# Substitutions in a minibinder against a bacterial phosphatase-domain protein

The target was a bacterial phosphotyrosine protein phosphatase I domain-containing protein.

Target sequence: MKKVLFVCTQNRLRSPTAENVFSSYSGIRVKSAGLNAHAKVHLTSDLIGWSDIIFAMEKSQLEKIKKKYSEKLKGKKVICHNIPDEYDFMQPQLIEILKEKVPRHLKSLKRKSRSLFRNGF

Starting binder sequence: SIEEMKEKFQNMTRGNKPELRKKFKELDKIYKAYGGKLGKKEEEEVKRIEEEVDMIMQKIIMLYLMLKAMQ

Modelled complex:
Amino acid sequence: MKKVLFVCTQNRLRSPTAENVFSSYSGIRVKSAGLNAHAKVHLTSDLIGWSDIIFAMEKSQLEKIKKKYSEKLKGKKVICHNIPDEYDFMQPQLIEILKEKVPRHLKSLKRKSRSLFRNGF
Amino acid sequence: SIEEMKEKFQNMTRGNKPELRKKFKELDKIYKAYGGKLGKKEEEEVKRIEEEVDMIMQKIIMLYLMLKAMQ
């Protein structure tokens, strides 16, 4: 069971979209948070400690996480997607970008597969 | 088709997404006006706006799931 944390600045658009998209995937638990003090869900050391993999949307966010939580990040995978703040919540284009970029870092990640019987009986 | 689904989703959420961003702007105005130190009245107002945000987000998610299921 891999624990995945998605981080952006405000936890309003990008990271909640990522959390929603991957909440149905088997083999992982997902959460999201924001770095800003007034984020919808504020990033904490407890959330960092909970996670196995942390995804930041931008390099500046990745750098802030590393600066603030360096000791807690030992043994954790920390990835930057490079997804700019240009997307609305659940925007289809953002969803497609996330589906392309996130699974590369999750070896056993599987979405619930579509039926193998698409040509069914 | 995927492209047809994307267009339908955009049309169905056309009012919800601008409303969502408007609620975020309302939150930002409150936090800016009070310097990050909110009194009880302002905290209650933030809570009401956050509840509205959650309702709009749930509607957008539901619409996405409905369109996905139609595939």

All structures and substitution effects were computed predictions, not measurements.

## Trial 1: F24L

Phe24, on the binder's first helix, lay against target Arg12. Replacing it with leucine was predicted to impair binding severely, so the starting design remained the parent sequence. Leu24 met target Gln10 instead, and the binder shifted, breaking its salt bridges to target Arg12 and Lys40 while forming one to Asp85. The aromatic ring probably offered arginine a flat surface that leucine could not.

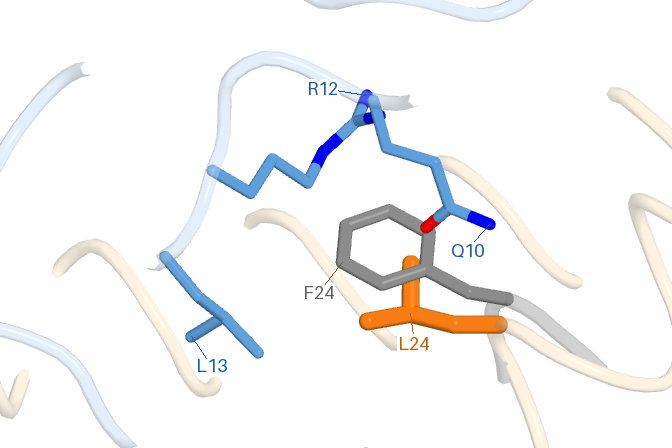
F24L with the old binder overlaid on the new pose, showing the old side chain in gray, the new in orange, and target Gln10, Arg12 and Leu13 in blue. These views use one predicted model apiece and draw its polar contacts as dashes; only those that persist from model to model count as bonds in the text.

## Trial 2: K68R

On the binder's second helix, Lys68 sat near another positive charge, target Arg111. With arginine there, predicted affinity was essentially unchanged, and the substitution was dropped. In a shifted pose, Arg68 hydrogen-bonded to target Ser24 and the Phe121 backbone, but binder Leu20 left target Phe89, possibly cancelling the gain.

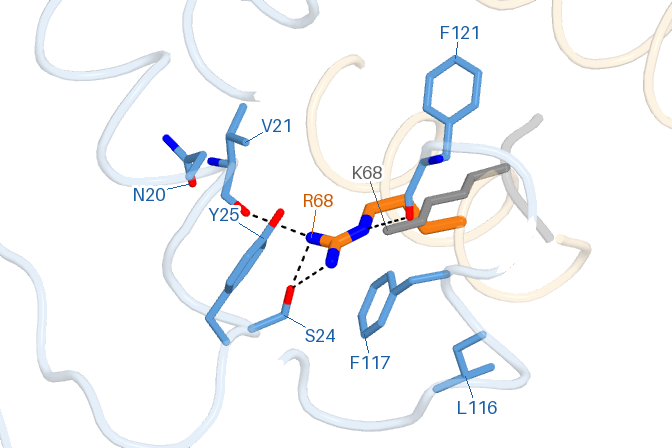
K68R among target residues including Ser24, Leu116 and Phe121.

## Trial 3: P18R and L27K

In the binder's first helix, Pro18 had no consistent target partner, and Leu27 only grazed target Arg12. The double substitution ranked higher and became the parent sequence. Arg18 also lacked a partner, while Lys27 hydrogen-bonded to the backbone of target His38 despite the nearby charge of Arg12. Either that bond or the removal of a helix-straining proline may have helped.

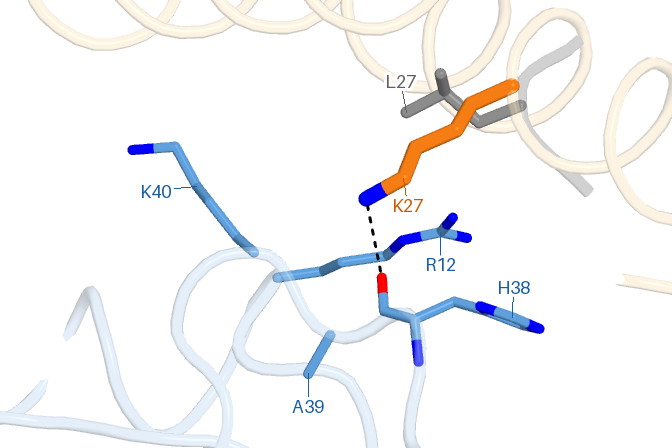
L27K with target Arg12, His38, Ala39 and Lys40.

## Trial 4: K17Y

Lys17, on the binder's first helix, rested against target Asp88. Predicted affinity was much lower with tyrosine, which was discarded. Tyr17 additionally reached target Leu13 and hydrogen-bonded to the Phe89 backbone, but the binder moved, losing its Leu20 packing on Phe89 and its Lys27 hydrogen bond. Accommodating the ring apparently cost more than it added.

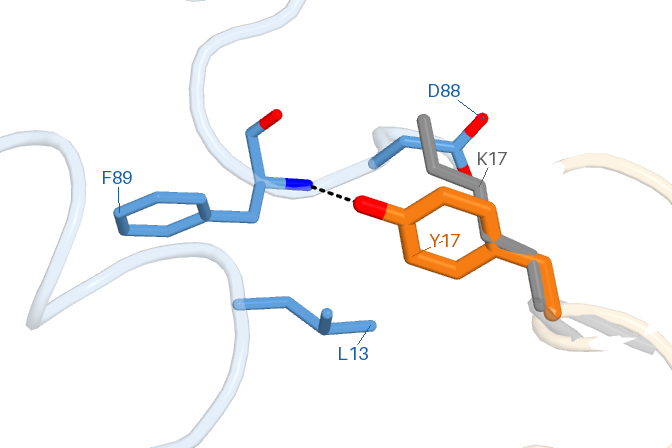
K17Y with target Leu13, Asp88 and Phe89, the old binder overlaid on the new pose.

## Trial 5: D28F

Asp28, on the binder's first helix, formed a salt bridge with target Arg12. The phenylalanine variant ranked far lower and was set aside. It could not be placed reliably on the target, so its contacts were unknown, though losing the charge pair was a plausible cause.

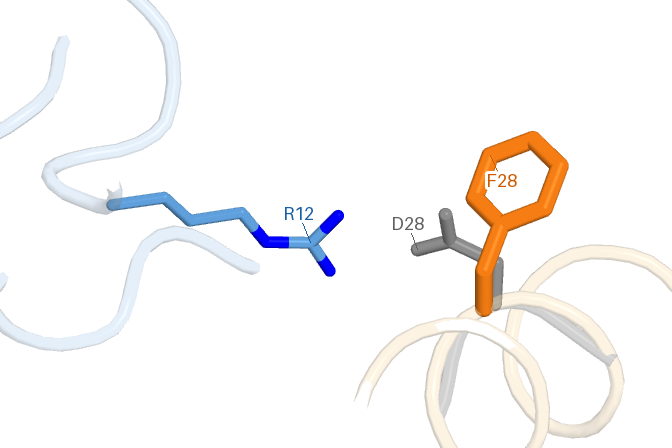
D28F overlaid on the parent's pose beside target Arg12.

## Trial 6: Y31R

Farther along that helix, Tyr31 leaned on target His38. Arginine made little difference to predicted binding, and the parent sequence stood. Arg31 still touched His38, and binder Met57 picked up target Lys40, suggesting that position 31 did not require a ring.

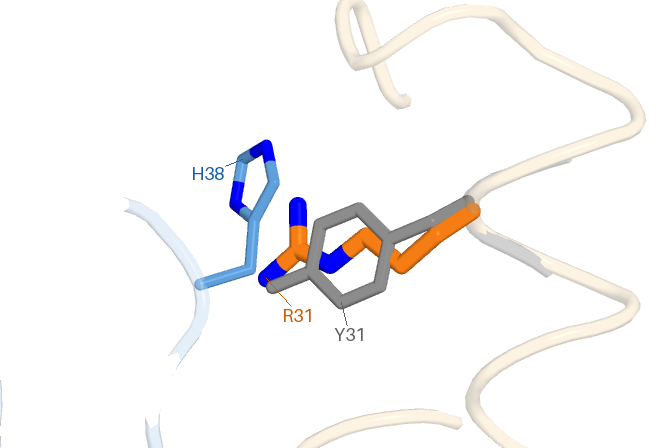
Y31R beside target His38.

## Trial 7: D28R

This substitution reversed the charge of binder Asp28, the partner of target Arg12. It was predicted to diminish binding greatly and was not kept. Arg28 made no stable target contact. As with phenylalanine, the salt bridge was impossible, and repulsion from Arg12 may have added to the penalty.

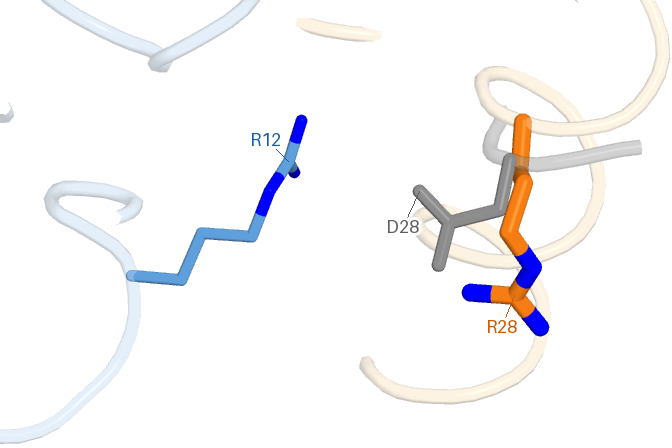
D28R beside target Arg12.

## Trial 8: F24Q and K27R

Binder Phe24 touched target Arg12, while binder Lys27 bonded to the target's His38 backbone. Changing both lowered predicted affinity, so neither substitution was retained. Gln24 and Arg27 preserved those interactions, and the contacts offered no clear explanation. Loss of the ring would fit the F24L result, but its effect was not isolated here.

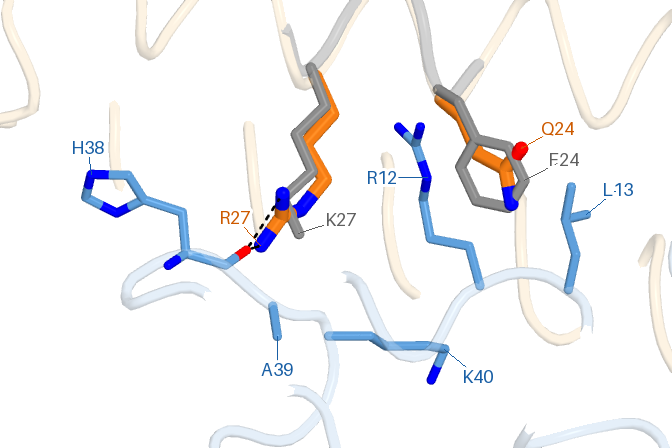
F24Q and K27R near target Arg12, Leu13, His38 and Lys40.

## Trial 9: K17S

Binder Lys17, still against target Asp88, was shortened to serine. This was predicted to boost binding, and K17S joined P18R and L27K in the parent sequence. Ser17 kept the Asp88 contact. Elsewhere, binder Arg21 gained a hydrogen bond to the target's Tyr87 backbone, and binder Ile61 and Leu65 reached target Phe121 and Leu116, respectively. Given the tyrosine result, a small residue probably let both helices settle more closely.

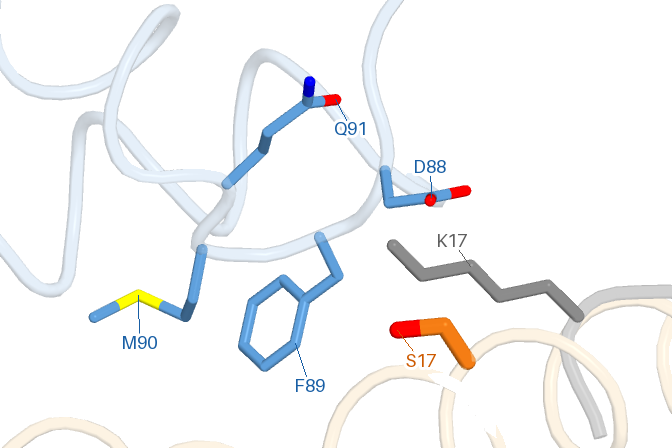
K17S with target Asp88, Phe89, Met90 and Gln91.

## Trial 10: L20M and L65F

Binder Leu20, on the first helix, contacted target Phe89, and Leu65, on the second, contacted target Leu116. The variant ranked lower and was rejected. Met20 held on to Phe89, but Phe65 lay against target Ser24 in an altered pose, and binder Ile61 lost target Phe121. The larger ring may have fitted poorly, although methionine could share the blame.

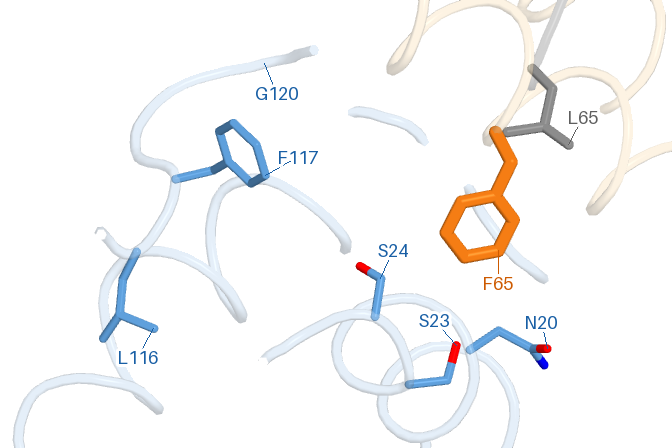
L65F among target residues including Asn20, Ser24 and Leu116.

## Trial 11: E50D

Glu50, on the binder's second helix, made only glancing contact with target Lys40. Aspartate ranked about level with it and was not adopted. The shorter side chain had no regular partner, suggesting a peripheral position. Binder Lys27 also lost its hydrogen bond and Ile61 its contact with target Phe121, perhaps offset by Lys27 moving away from target Arg12.

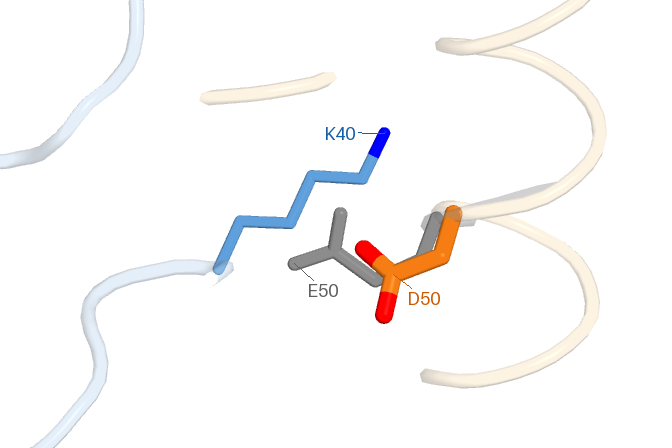
E50D near target Lys40.

## Trial 12: Y31Q and I61W

Binder Tyr31 met target His38, and second-helix Ile61 nestled among target Asn20, Phe89 and Phe121. Together the substitutions were predicted to impair binding, leaving the parent sequence in place. Gln31 retained His38, whereas Trp61 kept Asn20 but traded both phenylalanines for target Met90, and binder Leu65 lost target Leu116. Since position 31 had tolerated arginine, tryptophan's bulk seemed the likelier cause.

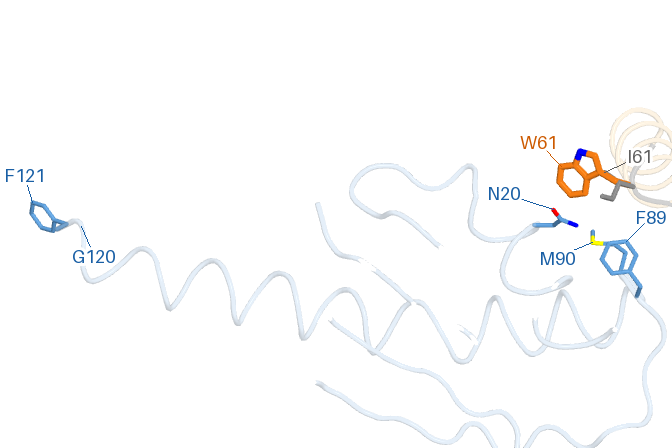
I61W with target Asn20, Phe89, Met90 and Phe121.

## Trial 13: L20M and V53F

Binder Leu20 sat on target Phe89, while second-helix Val53 just brushed target Lys40. Predicted affinity fell sharply, and the pair was discarded. Phe53 reached target Arg12 in a changed pose, Met20 disengaged, and the binder's Asp28 salt bridge disappeared. Met20 had kept its contact in trial 10, so the new ring may have driven the disruption, though neither substitution was tested alone.

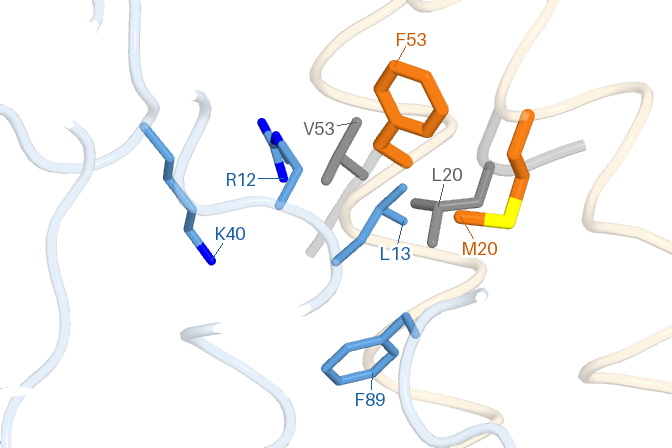
L20M and V53F with target Arg12, Leu13, Lys40 and Phe89.

## Trial 14: F24D and D54K

Binder Phe24 lay against target Arg12, and second-helix Asp54 paired with target Lys40. This variant ranked far lower and was dropped. Asp24 formed a salt bridge to Arg12, but binder Asp28 lost its own as the pose moved, and Lys54 found no lasting partner. Both ring removal and a positive charge facing Lys40 plausibly contributed.

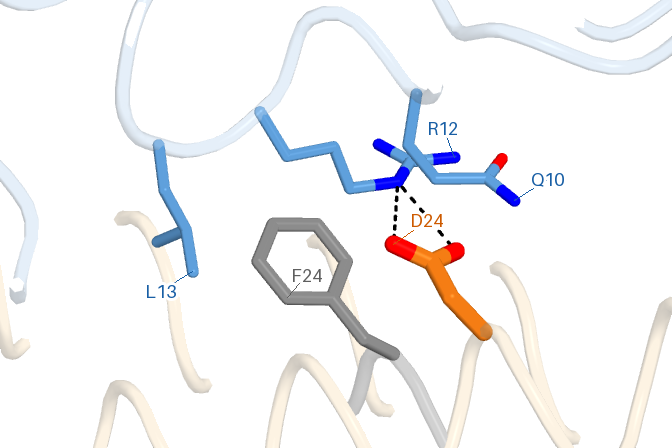
F24D with target Gln10, Arg12 and Leu13.

## Trial 15: D28E and Q58K

Binder Asp28 bridged to target Arg12, and second-helix Gln58 touched target Phe121. The two substitutions were predicted to diminish binding and were not carried forward. Glu28 scarcely contacted Arg12, while neither Lys58 nor Ile61 of the binder held Phe121. Side-chain length may therefore matter alongside charge at position 28, although the lost packing could also explain the decline.

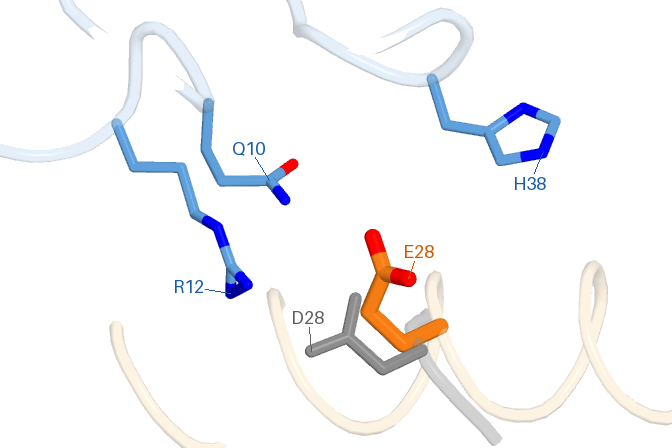
D28E with target Gln10, Arg12 and His38.

## Trial 16: L20I

Binder Leu20, against target Phe89, was exchanged for its isomer. Predicted affinity was lower, so leucine stayed. Ile20 merely skimmed target Leu13, and the repositioned binder lost its Lys27 hydrogen bond and some second-helix packing, despite gaining contacts through its Phe9 and Ser17. Branching nearer the backbone probably suited Phe89 less well.

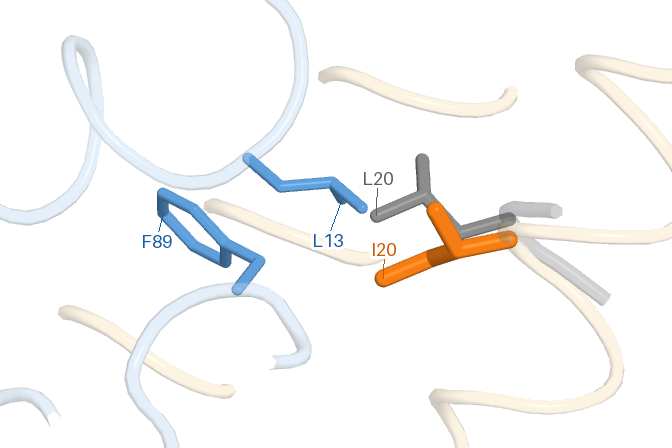
L20I with target Leu13 and Phe89.

## The design with K17S, P18R and L27K

The best design came from trial 9 and ranked far higher than the start, with a confidently predicted interface.

Final sequence: SIEEMKEKFQNMTRGNSRELRKKFKEKDKIYKAYGGKLGKKEEEEVKRIEEEVDMIMQKIIMLYLMLKAMQ

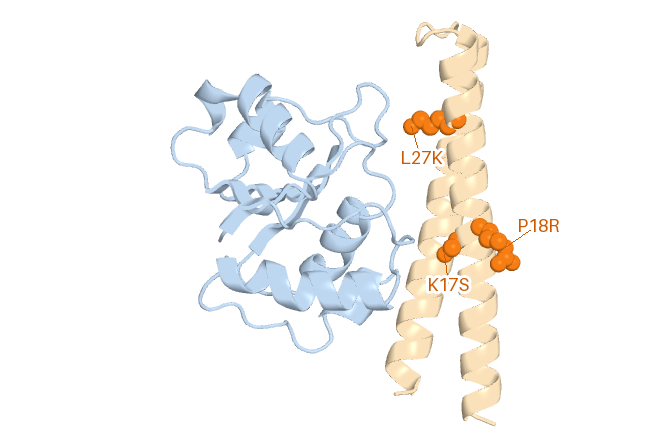
The final complex, with the target pale blue, the binder pale orange and the substituted side chains as orange spheres.

## What this target wants from a binder

On the binder's first helix, the predictions favored aromatic Phe24 and short, acidic Asp28 against target Arg12, and Leu20 against target Phe89. Beside target Asp88 they preferred a small serine at binder position 17, with Arg21 supplying a salt bridge. Binder Arg18 and Lys27 were favored as a pair, and position 31 accepted tyrosine or arginine against target His38.

On the second helix, the favored design paired Asp54 with target Lys40 and laid hydrophobic Met57, Ile60, Ile61, Tyr64 and Leu65 across target Phe89, Met90, Ile95, Leu116 and Phe121. None of these binder positions was varied alone, so their requirements were less certain.

The predictions argued against removing the binder's ring at 24 or aspartate at 28, and against tyrosine at 17 or isoleucine at 20. More tentatively, they disfavored large aromatics at 53, 61 and 65 and lysine at 54 or 58. New contacts generally did not help when they came with a shift that broke existing ones.